# Replacements in a minibinder against ComGF

The binder covers a surface of ComGF where a helix lies beside strands and a loop, presenting a mix of nonpolar and charged side chains. ComGF is a minor pilin of the competence type IV pilus, here from Staphylococcus simulans.

Target: PLFKSVKTVNKHMDDASLCHYEFFAQDISREIKHIPIDKINVSNRRITLQEDSKQTAYIFSNRKIYKNINSRGNITLIQDISDFKVTKIDDKYLKVEMTLIENEEKYYKVLYL

Starting binder, 65 residues: SKYRKKAKFWYEKEVQLLEIEGNKEEIKKVKALYDRYLKKIANSKEALEEFKKELMDVRQEALEQ

Backbone model:
Amino acid sequence: PLFKSVKTVNKHMDDASLCHYEFFAQDISREIKHIPIDKINVSNRRITLQEDSKQTAYIFSNRKIYKNINSRGNITLIQDISDFKVTKIDDKYLKVEMTLIENEEKYYKVLYL
Amino acid sequence: SKYRKKAKFWYEKEVQLLEIEGNKEEIKKVKALYDRYLKKIANSKEALEEFKKELMDVRQEALEQ
């Protein structure tokens, strides 16, 4: 018989869905890092970052988050999202909450920016 | 492999974003990093994480020139 160890795999999100979330999380964290909170607008499922002549937007629509820069691109970063909520806390940081759907199961994610 | 699939996704998204901004030099650097990643024999989480960090550093280094 084989003496190779067997690891128990706990059920969790598919690697592809997690990868897309991780990219979104790192991308928005990178974009927001040096932007004053008063240059960040949160409204109607949209996060807008303003830097002089550059405006970056993250938009929740049609169960997806799109990113554009100066209204160009509309690159899909992540999809299969059933809920998206952004709250600006104490005029200091953002709390981003979202629900990802995979195989009819819900996964709740929270990101503080 | 699953790590190569993740690396491809990250690469493609980063290039798409850099294209919107017209960052041609950064695109060249990202493509070179991806080519180097694909030539690695090791198909590991550590190699993937290093690749992801290298991609993030490309844009940051350009801003700090």

All structures and binding outcomes here are computer predictions, not measurements. Each design is compared with the parent sequence, the best so far, which changes only when a design improves on it.

## 1. F9L

Binder F9, in helix 1, rests against target C19, H20 and F23. Leucine is predicted to impair binding. It keeps the first two contacts but loses target F23, suggesting that the larger ring fills this spot better.

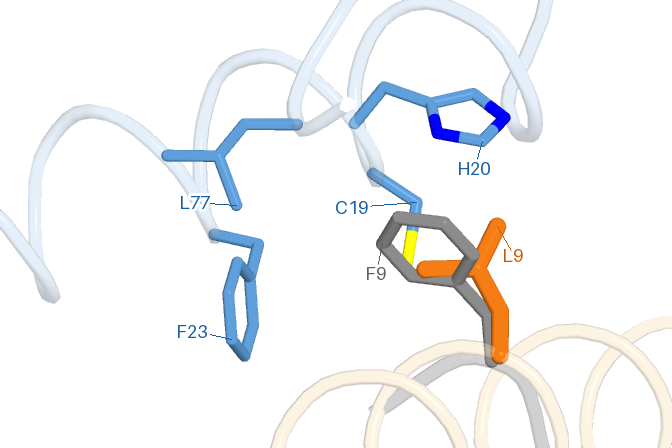
F9L with target C19, H20 and F23; the old side chain is gray, the new one orange and target residues blue. Dashes in these pictures mark polar contacts in a single prediction; the text counts only contacts that most of the models share.

## 2. K6R

Binder K6, earlier in helix 1, lies against target D15 and C19. Arginine leaves predicted binding about the same. It touches the same pair, as might be expected of another long, positive side chain.

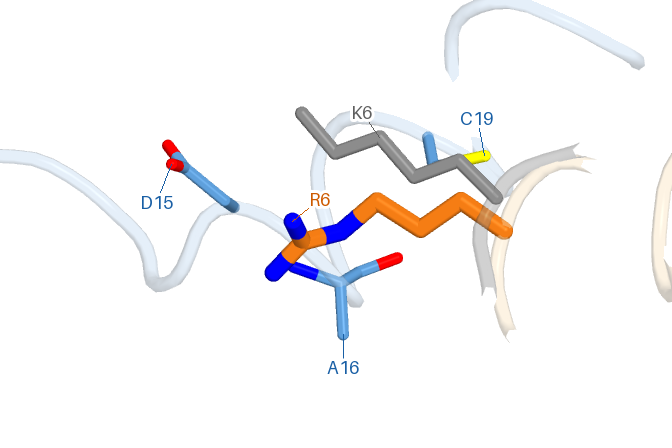
K6R beside target D15, A16 and C19.

## 3. L17D

Binder L17, in helix 1, nestles among target F23, K67 and I75. Aspartate is predicted to impair binding severely. The binder can no longer be placed reliably, probably because burying a short, charged group in a nonpolar patch is costly.

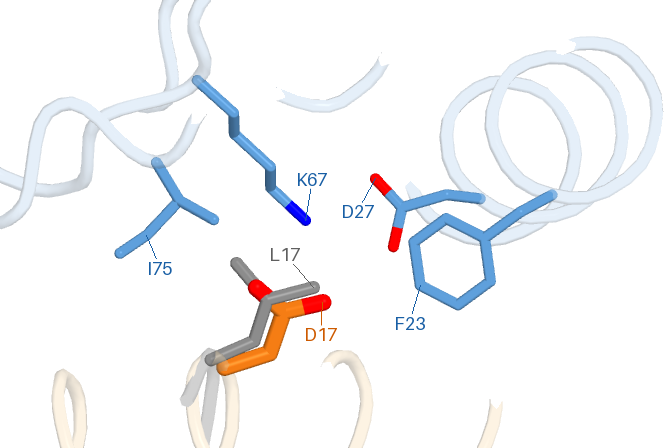
L17D laid onto the parent's pose, with target F23, D27, K67 and I75.

## 4. L17K + I20F

Binder L17 meets target F23, K67 and I75, while binder I20, a turn later, covers target I69, R72, G73 and I75. Together the replacements are predicted to impair binding greatly. No dependable arrangement emerges; buried charge, ring bulk or both could be responsible.

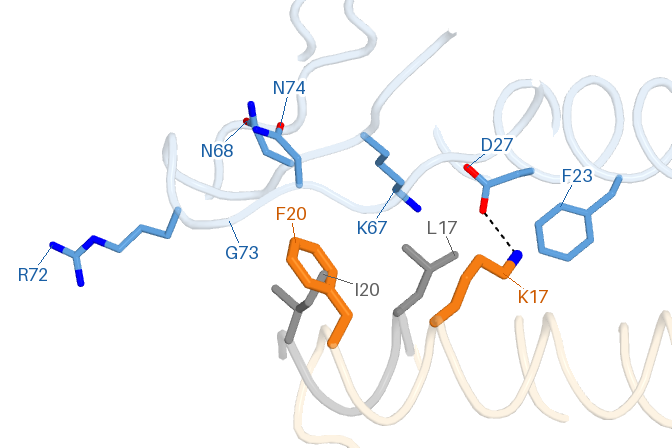
L17K + I20F with target F23, D27, K67, R72 and G73.

## 5. K6S

Serine replaces binder K6, which touches target D15 and C19. Predicted binding is essentially unchanged. Serine only grazes target C19, so the lysine's contacts appear dispensable.

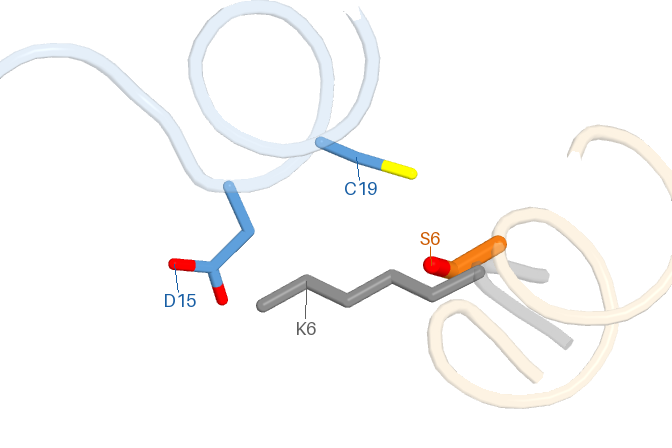
K6S near target D15 and C19.

## 6. E14L

Binder E14, in helix 1, forms a salt bridge with target R30. Leucine is predicted to improve binding, and E14L enters the parent sequence. It merely brushes target F23, but in helix 3 binder M56 now reaches that ring, and binder R59 loses its contact with the like-charged target R30. The benefit may therefore be indirect, through how helix 3 settles.

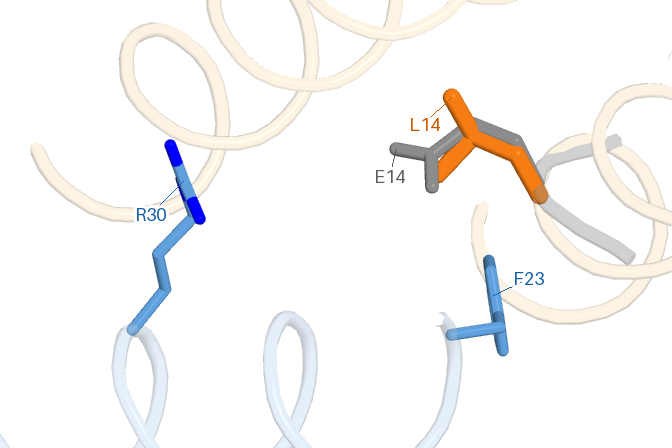
E14L with target F23 and R30.

## 7. Q60N + L63V

In helix 3, binder Q60 hydrogen-bonds to target H34, and binder L63 leans on target R30 and E31. Shortening both is predicted to impair binding. Each new side chain only skims target R30, and binder M56 loses target F23 and R30. Insufficient reach is plausible, though the two effects cannot be separated.

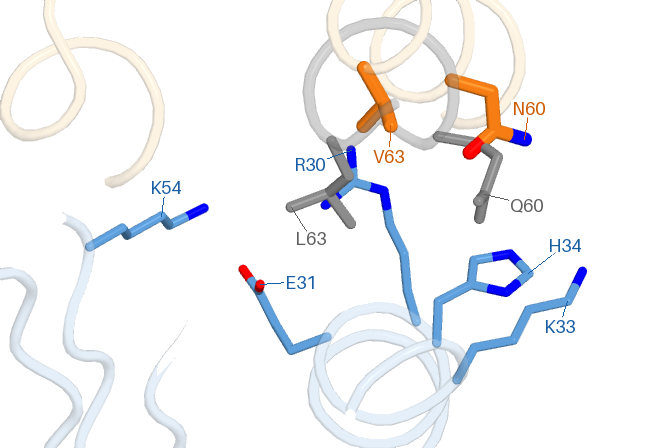
Q60N + L63V with target R30, E31 and H34.

## 8. K6Q

In the current parent sequence, binder K6 touches target C19 and forms a salt bridge with target D15. Glutamine is predicted to improve binding, so K6Q is carried forward. It touches both residues without the charge pairing, and binder M56 gains a backbone hydrogen bond to target R30. These contacts do not clearly explain why glutamine helps when arginine and serine do not.

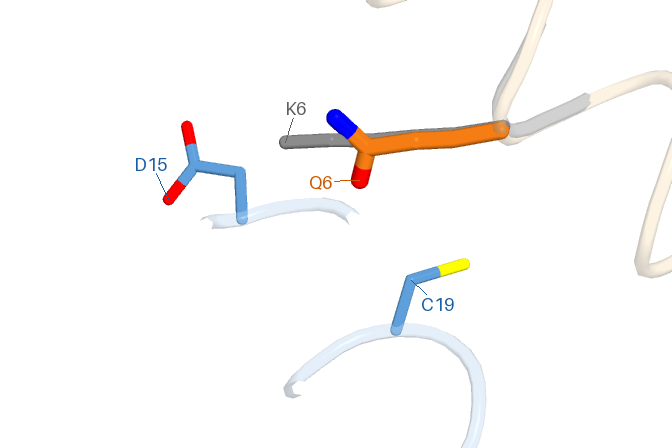
K6Q beside target D15 and C19.

## 9. W10F

Binder W10, in helix 1, contacts target C19, E22, F23 and Q26, and hydrogen-bonds to the backbone of target C19. Phenylalanine makes no appreciable difference to predicted binding. It gives up the hydrogen bond and target Q26 but retains the rest, suggesting that ring packing is what counts.

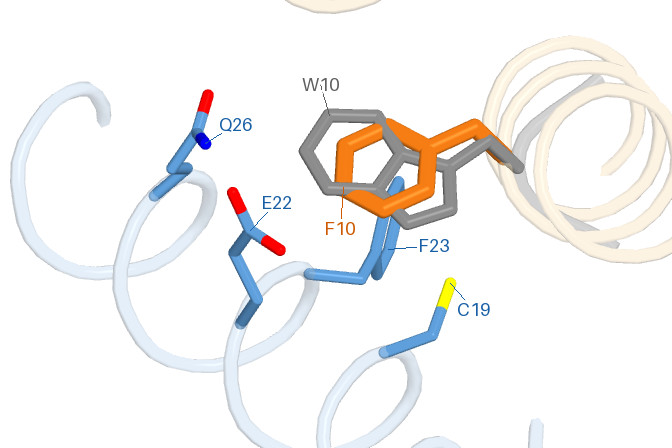
W10F with target C19, E22, F23 and Q26.

## 10. I20H

Binder I20 sits against target I69, R72, G73 and I75. Histidine is predicted to impair binding. It keeps these neighbors and hydrogen-bonds to the backbone of target R72, but binder E21 loses its salt bridge with target K54. A flat, polar ring may fit here less well than a branched hydrocarbon.

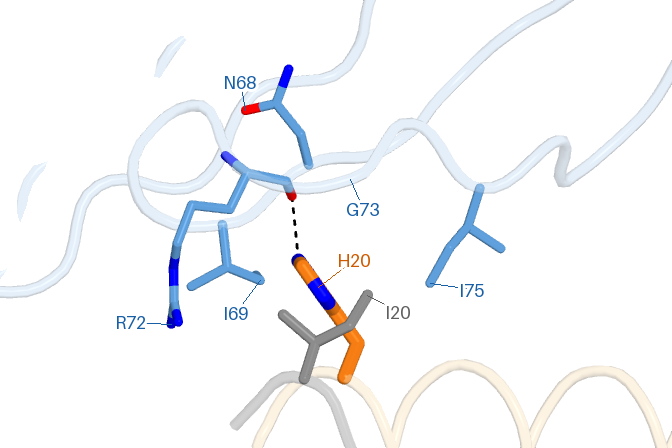
I20H among target I69, R72, G73 and I75.

## 11. L17M + L63A

Binder L17 touches target F23, K67 and I75; binder L63 touches target R30 and E31. The pair of replacements is predicted to impair binding. Methionine adds target D27 and I69 to the old contacts, whereas alanine holds no lasting contact. Lost packing at binder position 63 could account for the result, leaving methionine's own effect uncertain.

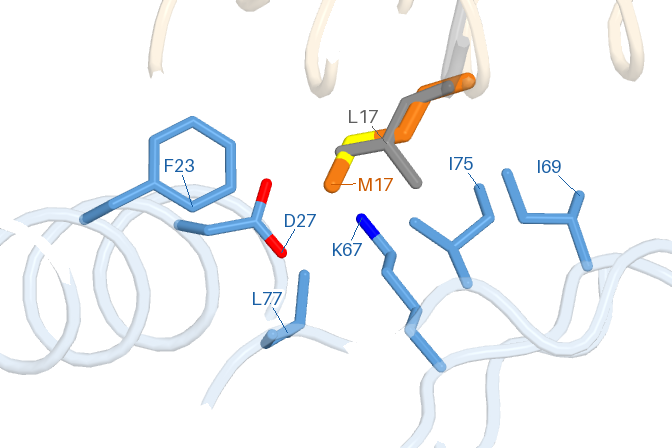
L17M with target F23, D27, K67, I69 and I75.

## 12. K13I + N23K

Binder K13, in helix 1, lies on target F23 and hydrogen-bonds to the backbone of target T76; binder N23, in a loop, has no persistent target contact. This design is predicted to improve binding, and both replacements join the parent sequence. Isoleucine spans target F23 and I75, binder R59 gains a salt bridge with target D27, and the new lysine stays off the interface. Better nonpolar packing is the likeliest reason, although neither replacement is tested alone.

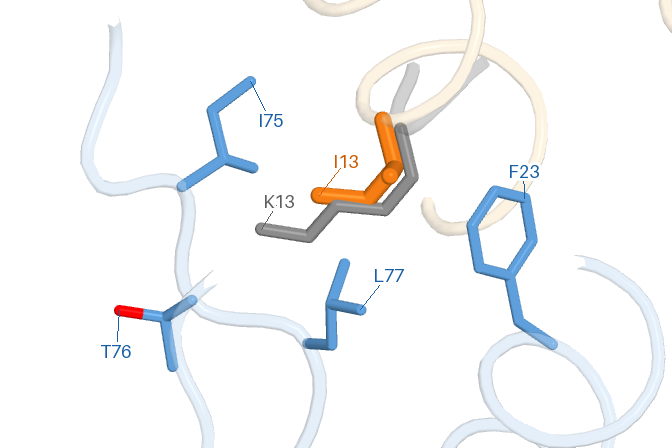
K13I with target F23, I75 and T76.

## 13. L14A + Q16F

In helix 1, binder L14 lightly touches target F23, and binder Q16 rests on target I75. These replacements are predicted to impair binding. Alanine still grazes target F23 and phenylalanine reaches target G73 and I75, but binder L17 loses target I75 and binder I20 loses its backbone hydrogen bond to target R72. The ring may displace its neighbors, or the missing leucine may matter.

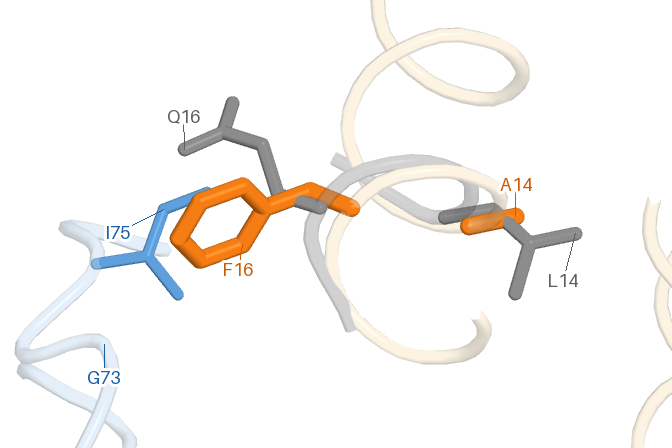
L14A + Q16F with target G73 and I75.

## 14. I20T + E21A

Binder I20 contacts target I69, R72 and I75, while the adjacent E21 touches target I69 and pairs with target K54, close to the like-charged target E31. The combination is predicted to impair binding sharply. Threonine keeps only target R72, and alanine scarcely reaches target I69. Losing packing and a salt bridge together probably loosens this end of helix 1.

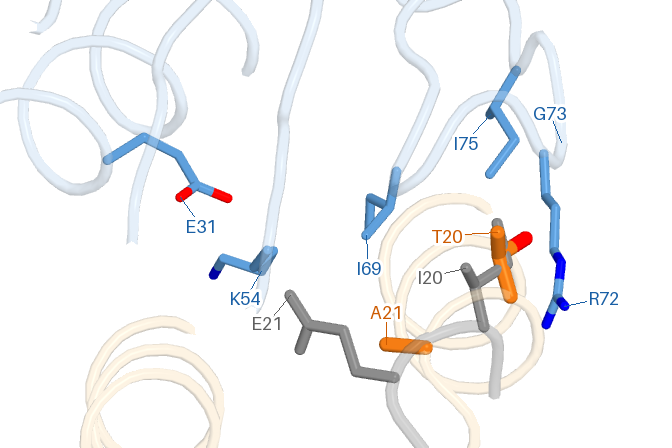
I20T + E21A with target K54, I69, R72 and I75.

## 15. Q6N + L17E

Binder Q6 meets target A16 and C19, and binder L17 meets target F23, K67 and I75. A large impairment of binding is predicted. Asparagine retains only target C19. Glutamate pairs with target K67 and touches target I69, but leaves the leucine's nonpolar partners and sits near the acidic target D27 and E31. Given L17D, this charge is the likelier cause.

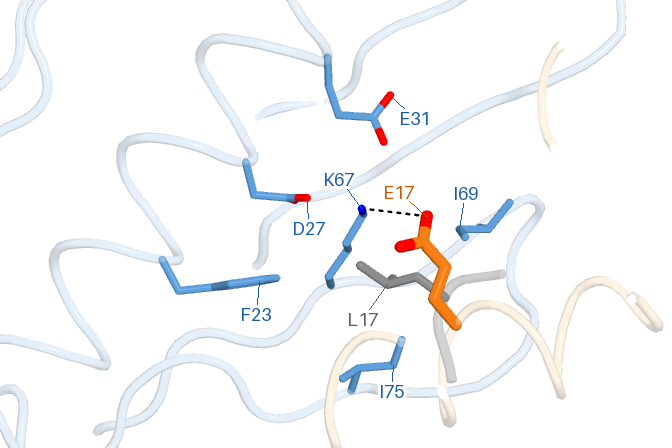
L17E with target F23, D27, E31 and K67.

## 16. L63A

Binder L63, lying across target R30 and E31, is now replaced alone. Alanine is predicted to impair binding. It makes no sustained contact, which suggests that leucine usefully covers the hydrocarbon stems of these charged side chains, consistent with designs 7 and 11.

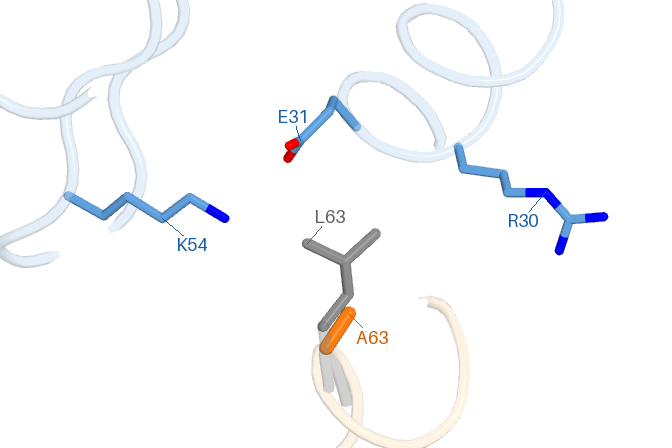
L63A near target R30, E31 and K54.

## 17. I13F

Binder I13 bridges target F23 and I75. Phenylalanine is predicted to impair binding substantially. The ring keeps target F23 but trades target I75 for H20, while binder I20 loses its hydrogen bond to target R72 and binder R59 its salt bridge with target D27. Shape thus seems to matter here as well as nonpolar character.

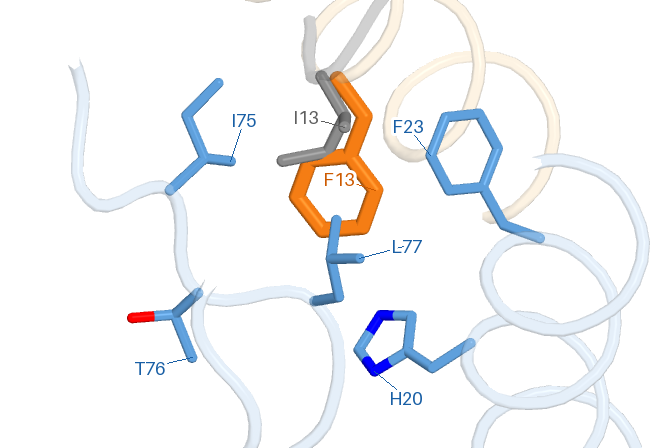
I13F with target H20, F23 and I75.

## What ComGF wants from a binder

The best is design 12, carrying K6Q + K13I + E14L + N23K. It is predicted to bind far better than the starting binder, with a confidently modelled interface.

Final sequence: SKYRKQAKFWYEILVQLLEIEGKKEEIKKVKALYDRYLKKIANSKEALEEFKKELMDVRQEALEQ

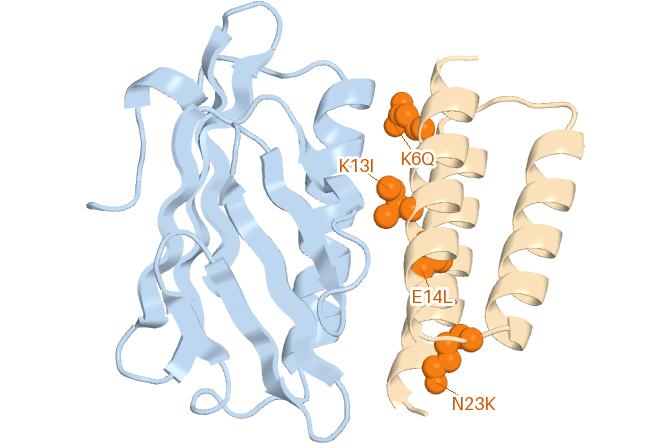
The final complex, with the target pale blue, the binder pale orange and side chains that differ from the start as orange spheres.

The predictions favor a stripe of medium-sized aliphatic side chains on binder helix 1, namely I13, L17 and I20, over target F23, I69 and I75. Beside it they favor aromatic rings against the target helix: phenylalanine at binder position 9, and tryptophan or phenylalanine at 10. Glutamine at binder position 6 and leucine at 14 also help, for less evident reasons.

On helix 3, the predictions favor leucine's reach at position 63, while binder M56 adds packing against target F23, Q26 and R30. Modelled salt bridges border the interface, joining binder E21 to target K54, binder K52 to target E22, and binder R59 to target D27 and E31, though none is tested alone.

The binder changes to avoid are charge at position 17, a bulky ring at 13, polar side chains at 20 and shortening at 63.